# Design review: a minibinder against Aeromonas thioredoxin

The starting design is an 83-residue helical minibinder, and its target is thioredoxin from Aeromonas, a small redox protein.

Target sequence: MSNIIKATSAEHCKEQMKSGIVILDFYADWCGPCKILSPVLEQISEEYLDKVRVIKVDVDNDELKPLVTAHRVRGIPTLVFLKDGEVVSTVNGITSKQNIIDKFENL

Starting binder sequence: MLSEKALKDLAEKILVYMAVDSDEFINIVDENASNKEALFSKLYEYVKTDTFQEILDKFDVPEEDREKVAELIIDEIKDMFSN

Folding the sequences together gives this model.
Amino acid sequence: MSNIIKATSAEHCKEQMKSGIVILDFYADWCGPCKILSPVLEQISEEYLDKVRVIKVDVDNDELKPLVTAHRVRGIPTLVFLKDGEVVSTVNGITSKQNIIDKFENL
Amino acid sequence: MLSEKALKDLAEKILVYMAVDSDEFINIVDENASNKEALFSKLYEYVKTDTFQEILDKFDVPEEDREKVAELIIDEIKDMFSN
């Protein structure tokens, strides 16, 4: 079972990212590398169910535009790592499962 | 010899495994994401590597089915990159 959340609005996402360890995945349905990355994030979500929360942010959803702007997302995929609501790192482009784990495992 | 449905299911599982566990595959995608011609040229080379054949060994892919499984994997990636 995975703990992946698809954000429905900026308010929904902000509530989910306030606490704990969070990965924001900025994606679009037309993005090939995003589609390849998606199952990697699903596995991480399952393996770290009580440790990390993954929130998928569709950059084509107008309700989520404030988040895209706030994080200055310029290309996709973009992974933003947060601890208790504060951004601790950002990865631009597709990356390996291990690199993703390295960003959050010791937070 | 596996059925077409079984081969498609297997190709999907192997693609997920590659995305998770093949740094070589991820690097090809990352480095060539904005150039489809280069991407698929590299992917066609990748499926000929010992690395890829070892992955097929892990999934017990019958020798007679390996070429078709590679084709199905590349076709799935082509679908992911079509607009």
């Amino acid at each position: 079972m995975s703990n992946i959340i698809k954000a429905t609005s900026a308010e929904h996402c902000k509530e989910q990212m306030k606490s704990g360890i969070v990965i924001l995945d900025f994606y679009a349905d037309w993005c090939g590398p995003c589609k390849i990355l998606s199952p990697v994030l699903e596995q991480i979500s399952e393996e770290y169910l009580d440790k990390v929360r993954v929130i998928k942010v569709d950059v084509d959803n107008d309700e989520l535009k404030p988040l895209v702007t706030a994080h200055r997302v310029r290309g996709i995929p973009t992974l933003v790592f947060l601890k208790d609501g504060e951004v601790v790192s950002t990865v631009n482009g597709i990356t390996s499962k291990q690199n993703i784990i390295d960003k959050f495992e010791n937070l | 010899m596996l059925s077409e449905k079984a081969l498609k299911d297997l190709a999907e599982k192997i693609l997920v495994y590659m995305a998770v566990d093949s740094d070589e595959f991820i690097n090809i995608v990352d480095e060539n994401a904005s150039n489809k011609e280069a991407l698929f040229s590299k992917l066609y080379e990748y499926v000929k590597t010992d690395t890829f054949q070892e992955i097929l060994d892990k999934f017990d892919v019958p020798e007679e089915d390996r070429e078709k499984v590679a084709e199905l994997i590349i076709d799935e990636i082509k679908d992911m990159f079509s607009n």

The structures and binding changes described here all come from computation, and none is confirmed by measurement.

The binder rests on a largely nonpolar patch formed by the target's helix from Gly32 to Gln43 and its neighboring stretch from Ile94 to Lys97. On binder helix 1, Val16 meets target Pro39, while Val20 reaches Val40, Gln43 and Lys97. On helix 2, Phe25 touches target Ile36, Ile26 lies along Ile94 and Thr95, Val29 spans Pro33, Ile36 and Ile94, and Asp30 sits beside Ile94. On helix 5, Met80 leans against target Lys35 and hydrogen-bonds to it through its backbone, and Phe81 covers Gly32, Pro33 and Ile36.

Each round makes one substitution in the parent, the best design up to that point.

## Round 1: Ala33→Ser

If Ala33→Ser is applied to the binder, binding is predicted to stay flat. This loop alanine only grazes target Pro33, and serine makes fuller contact with it. The added hydroxyl cannot hydrogen-bond to a proline ring, which may be why the closer approach earns nothing. The parent keeps alanine.

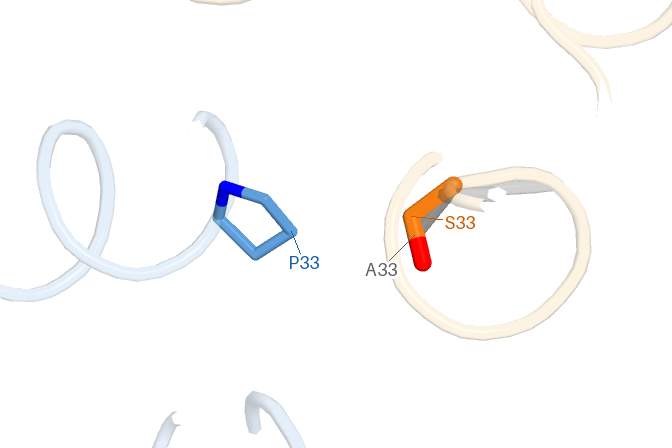
Binder Ala33→Ser beside target Pro33, with the old side chain in gray, the new one in orange and the target in blue. The close-ups each come from a single predicted structure, whose polar contacts are dashed; the text counts only contacts that most of the models share.

## Round 2: Ala19→Gly

Once Ala19→Gly is made, the binder is expected to grip the target far more loosely than the parent does. Ala19, in helix 1, just brushes target Ile36 and Val40, yet the glycine variant has no reliably modelled binding position. Glycine removes a methyl group facing these nonpolar residues and makes a helix more flexible, and either effect could contribute. Alanine stays.

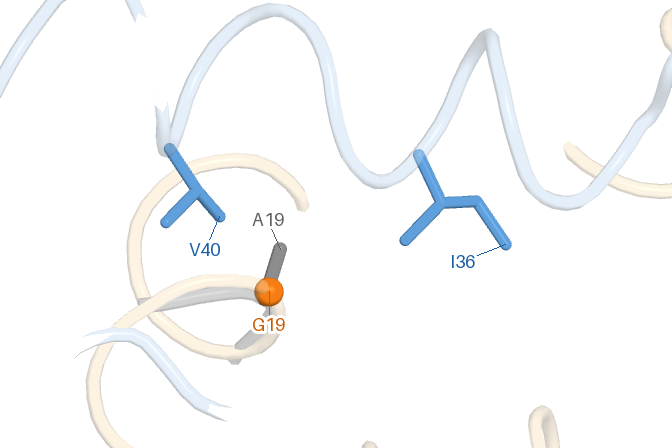
Ala19→Gly near target Ile36 and Val40, with the variant overlaid on the parent's pose.

## Round 3: Glu12→Lys

All told, the Glu12→Lys variant is predicted to bind the target more strongly. Neither side chain at this helix 1 position makes lasting contact with the target, so the contacts do not explain the gain. Reversing the charge of one residue in an acidic binder might help its fold or its longer-range electrostatics. Lys12 is carried forward in the new parent.

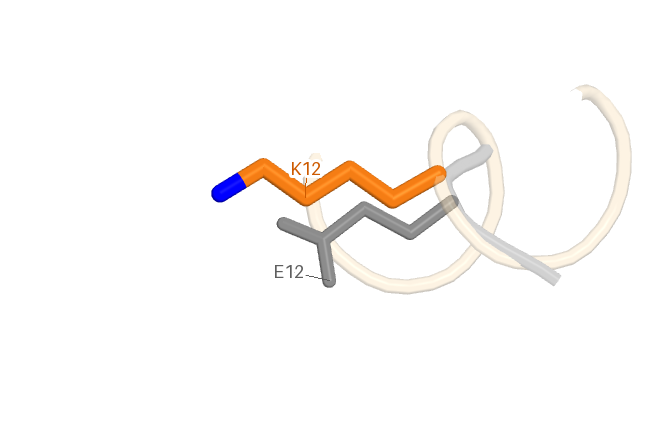
Glu12→Lys, with no target residue near enough to be shown.

## Round 4: Val20→Ile

For Val20→Ile, the expected effect on affinity is negligible. Valine, in helix 1, touches target Val40, Gln43 and Lys97, while isoleucine keeps Val40 and Gln43 but loses Lys97. The extra carbon preserves the branched, nonpolar character and apparently finds no useful space to fill. The parent retains valine.

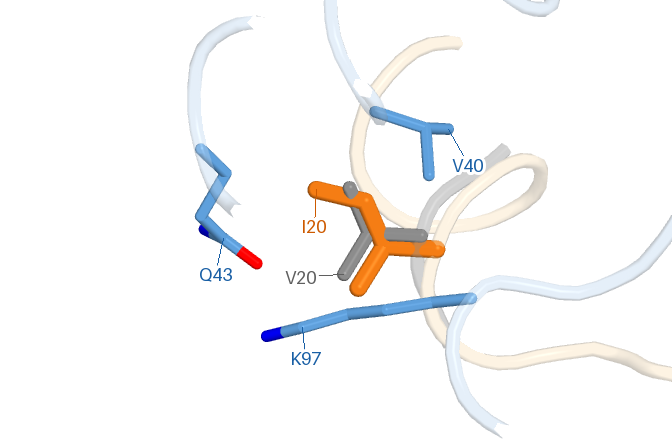
Val20→Ile among target Val40, Gln43 and Lys97.

## Round 5: Phe81→Tyr

With Phe81→Tyr applied, predicted binding goes down. The phenylalanine on helix 5 covers target Gly32, Pro33 and Ile36, whereas tyrosine no longer reaches Ile36. A hydroxyl is costly to bury without a partner, and it may shift the ring away from that hydrophobic side chain. The substitution is dropped.

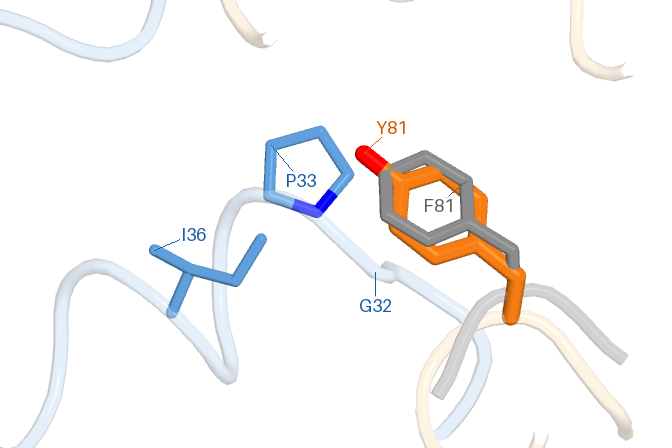
Phe81→Tyr against target Gly32, Pro33 and Ile36.

## Round 6: Phe25→Ile

After Phe25→Ile, the binder is modelled as holding the target more loosely than the parent does. Both side chains touch target Ile36 from helix 2, so no lost partner accounts for the decline. Isoleucine is smaller and branches near the backbone, and it probably fills this space less well than a broad aromatic ring. Phe25 remains.

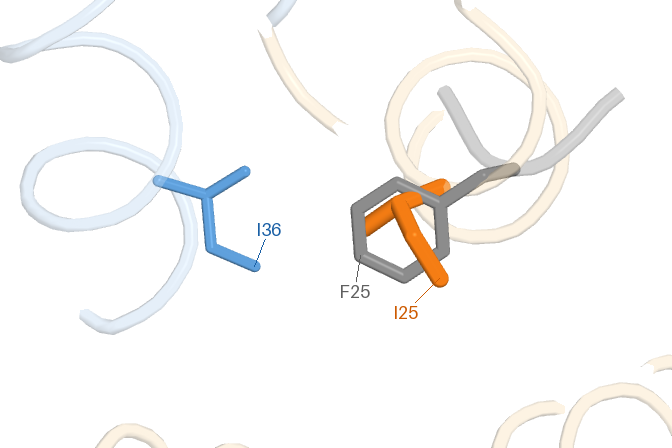
Phe25→Ile next to target Ile36.

## Round 7: Ala19→Glu

Overall, the Ala19→Glu variant is predicted to bind much more weakly. Alanine's light touch on target Ile36 and Val40 gives way to a complex that cannot be modelled with confidence. Glutamate would push a long, charged side chain toward a nonpolar surface. Taken with the glycine result, this suggests a snug site that needs a small hydrophobic group, and the parent keeps alanine.

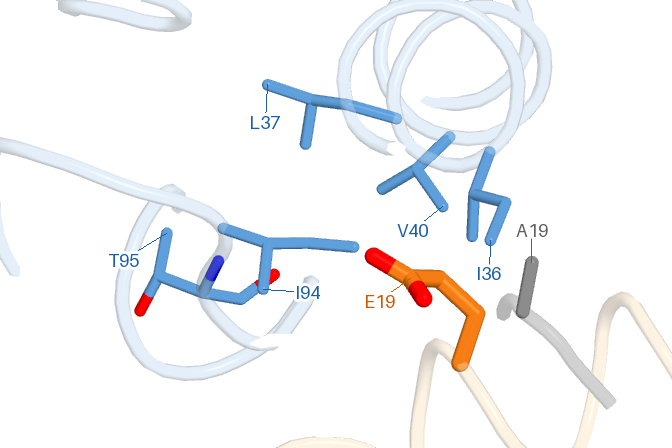
Ala19→Glu with target Ile36, Leu37, Val40, Ile94 and Thr95.

## Round 8: Met80→Gln

The computed effect of Met80→Gln on affinity is strongly detrimental. Methionine, in helix 5, lies against target Lys35 and hydrogen-bonds to it through its backbone. Glutamine keeps the touch but loses the bond. Since both residues have the same backbone, the likely cause is indirect: a polar amide may settle less well than methionine's hydrophobic side chain and shift this end of the helix. Met80 stays.

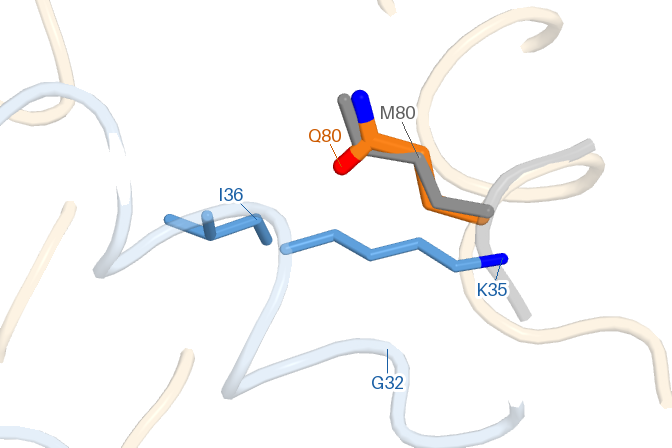
Met80→Gln near target Gly32, Lys35 and Ile36.

## Round 9: Asp30→Asn

If Asp30→Asn is applied, binding is expected to go up. Aspartate, in helix 2, simply touches target Ile94, whereas asparagine also reaches Gly93 and hydrogen-bonds to the Ile94 backbone. The amide is similar in size but carries no charge and can donate a hydrogen bond, which plausibly suits exposed loop backbone.

The rest of the interface adjusts too. Binder Val20 gains a backbone-to-backbone hydrogen bond with target Lys97 while leaving Val40 and Gln43. Binder Ala33 settles onto target Pro33, and Met80 picks up Ile36. The gain may owe something to these shifts as well. Asn30 joins Lys12 in the new parent.

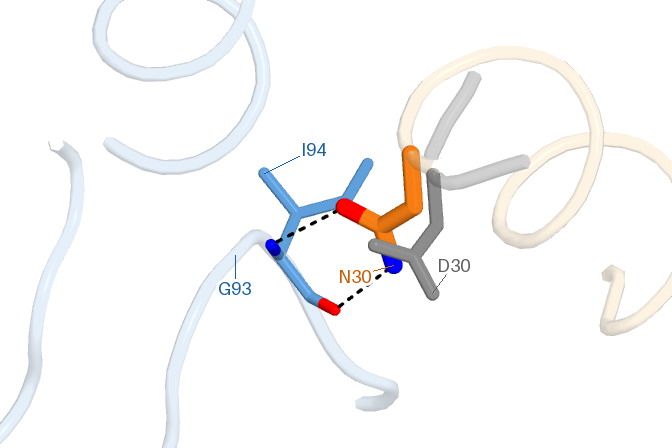
Asp30→Asn beside target Gly93 and Ile94.

## Round 10: Asn30→Tyr

Once Asn30→Tyr is made, the predicted grip is looser than the parent's. Tyrosine still touches target Gly93 and Ile94, but the hydrogen bond to the Ile94 backbone is gone. Binder Val20 also loses its backbone bond with Lys97, Ile26 parts from Ser96, and Ala33 lifts off Pro33. The bulky ring seems to unseat the binder, and like aspartate it lacks asparagine's well-placed donor. Asn30 is retained.

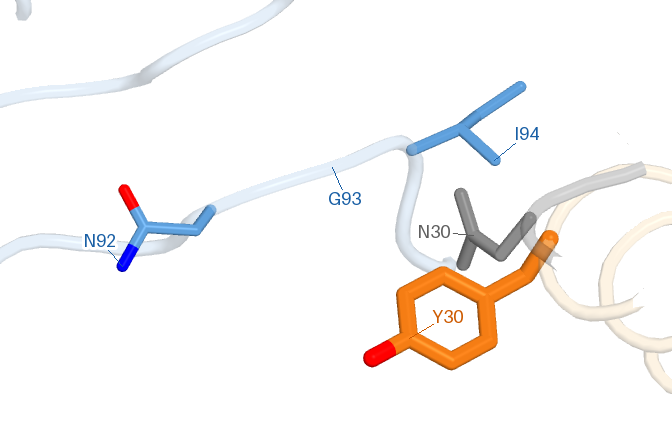
Asn30→Tyr alongside target Asn92, Gly93 and Ile94.

## Round 11: Ala33→Ser

On the current parent, the Ala33→Ser variant is predicted to bind essentially no differently. This time alanine already rests on target Pro33, and serine does the same, though binder Met80 loses its contact with Ile36. As in round 1, this loop position appears to accept either small side chain. The parent is unchanged.

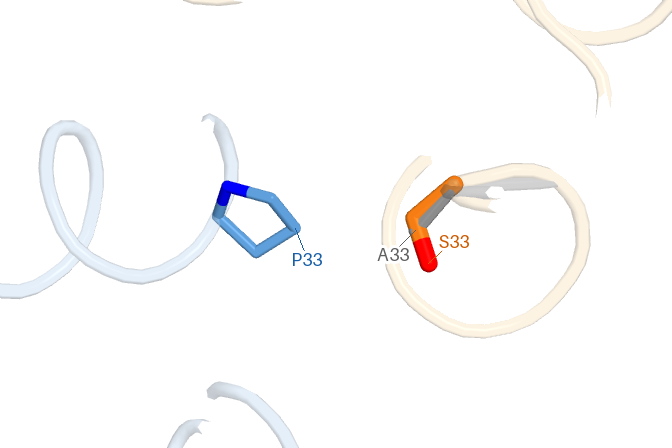
Ala33→Ser beside target Pro33.

## Round 12: Asp79→Glu

Little or no effect on affinity is expected from Asp79→Glu. Aspartate, in helix 5, only skims target Lys35, and glutamate does no more. A longer acidic side chain could in principle pair with the lysine, but no salt bridge appears. The substitution is not kept.

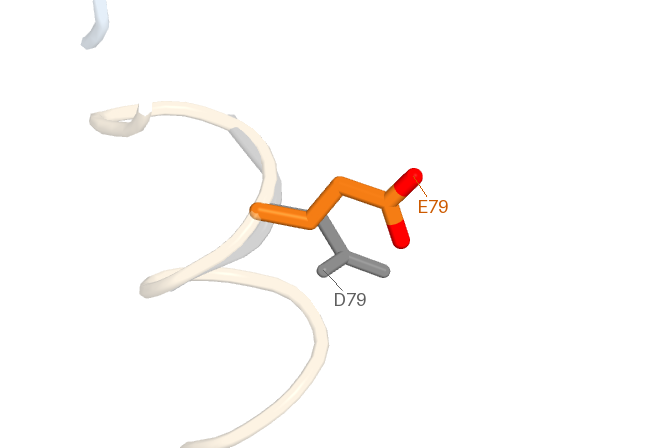
Asp79→Glu, with no target residue close enough to be drawn.

## Round 13: Ser22→Glu

With Ser22→Glu in place, computed binding stays level. The position lies in the loop between helices 1 and 2, and neither residue holds a contact with the target. The added charge probably faces solvent, where it costs and contributes little. Serine remains.

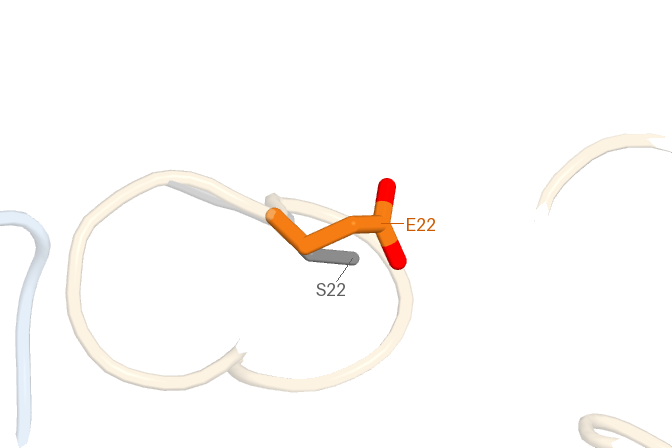
Ser22→Glu, shown without target residues because none lies nearby.

## Round 14: Val20→His

After Val20→His, the binder is expected to hold the target less tightly than the parent does. Valine here touches target Lys97 and shares a backbone hydrogen bond with it. Histidine keeps both, reaches Val40 and Gln43, and hydrogen-bonds to Gln43. These richer contacts do not explain the decline, though fitting a large polar ring beside Val40 may cost more than the new bond returns. The parent keeps valine.

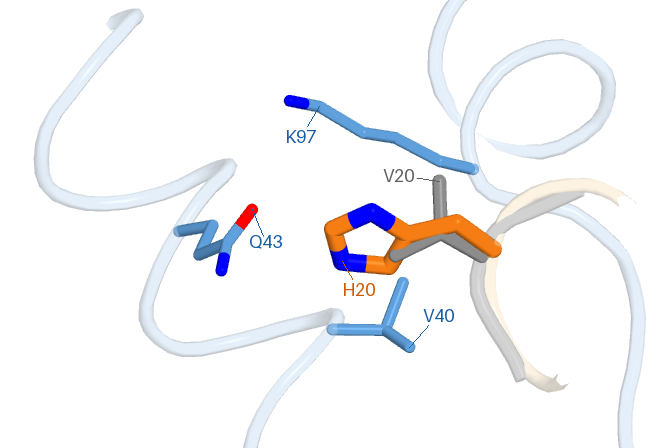
Val20→His among target Val40, Gln43 and Lys97.

## Round 15: Val20→Ala

All told, the Val20→Ala variant is predicted to bind more strongly. Alanine preserves the contact and backbone hydrogen bond with target Lys97, and it also touches Val40, which the parent's valine does not. A smaller side chain may let helix 1 sit closer, and alanine favors a helix more than valine, isoleucine or histidine does. Ala20 is carried forward with Lys12 and Asn30.

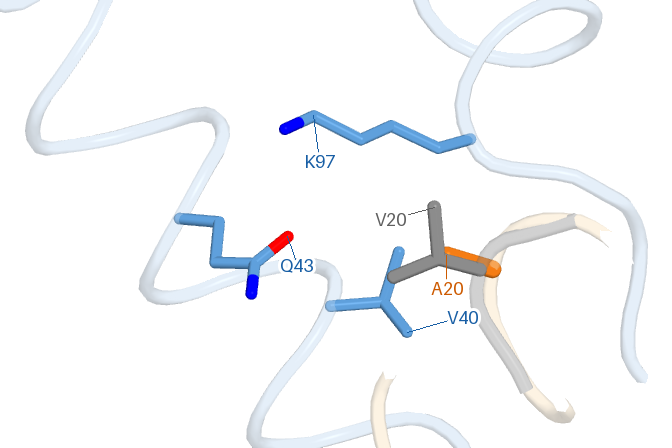
Val20→Ala with target Val40, Gln43 and Lys97.

## Round 16: Phe40→Tyr

For binder Phe40→Tyr, the predicted effect on affinity is neutral. Neither ring at this helix 3 position stays in contact with the target. The same exchange is unfavorable at position 81, presumably because the ring there lies directly against a nonpolar target surface. Phenylalanine stays.

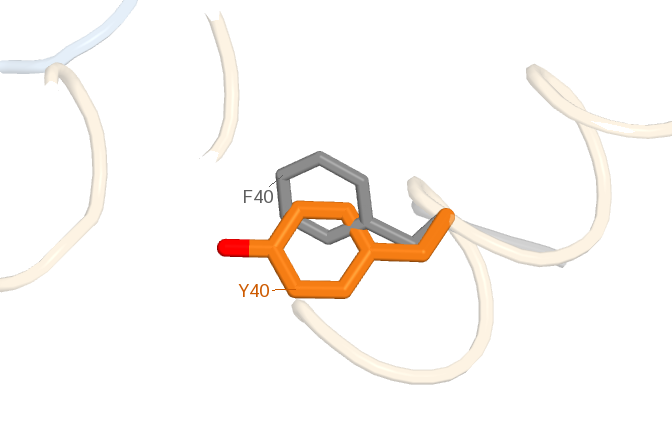
Binder Phe40→Tyr, with no target residue within range to be drawn.

## Round 17: Ala19→Val

If Ala19→Val is applied, binding is predicted to fall steeply. Alanine lightly brushes target Ile36, Val40, Thr95 and Ser96, while valine presses on Ile36 and Val40. Binder Asn30 picks up Gly93, but Ala20 loses Val40. Valine's branches may wedge helix 1 away from the target. With glycine and glutamate also faring badly, the space seems sized for a methyl group, and alanine is retained.

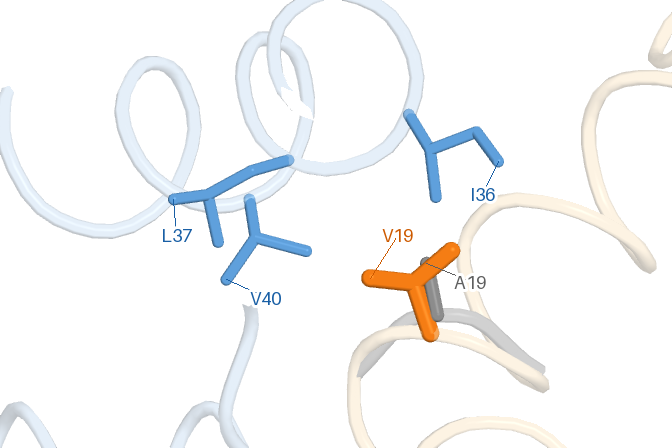
Ala19→Val against target Ile36, Leu37 and Val40.

## The resulting design

The best design is the round 15 variant, which carries Glu12→Lys, Val20→Ala and Asp30→Asn. It is predicted to bind far better than the starting design, and its interface is modelled with confidence.

Final binder sequence: MLSEKALKDLAKKILVYMAADSDEFINIVNENASNKEALFSKLYEYVKTDTFQEILDKFDVPEEDREKVAELIIDEIKDMFSN

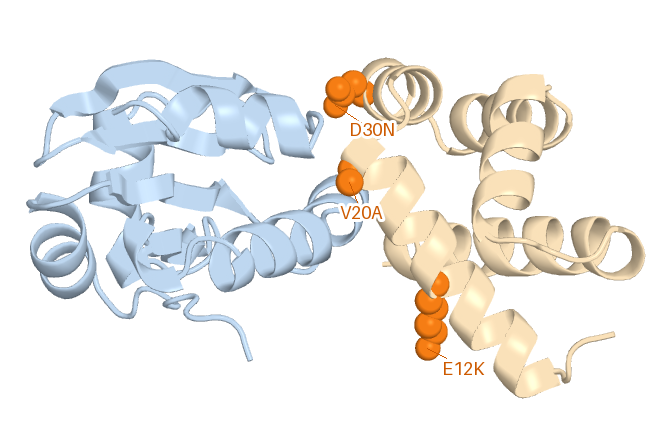
The final complex, with the target in pale blue, the binder in pale orange and the side chains that differ from the start as orange spheres.

## What this target wants from a binder

The predictions favor hydrophobic cover around target Pro33 and Ile36. That means phenylalanine at binder positions 25 and 81, and methionine at 80, where the backbone bonds to target Lys35. Binder Val16, Ile26 and Val29 extend the cover to target Pro39 and the Ile94–Ser96 loop, although no round tests them.

Where helix 1 approaches target Val40, the predictions favor alanine at both 19 and 20, with the backbone of residue 20 bonded to target Lys97. At binder position 30 they favor asparagine, a compact neutral side chain that hydrogen-bonds to the backbone of target Ile94. Lysine is preferred to glutamate at 12, for reasons the contacts do not reveal. Positions 22, 33, 40 and 79 tolerate the substitutions tried.

The predictions argue most strongly against shrinking, enlarging or charging Ala19, and against a polar amide at 80. They also disfavor isoleucine at 25, tyrosine at 30 or 81, and histidine at 20. On this surface, a close fit appears to matter more than added contacts.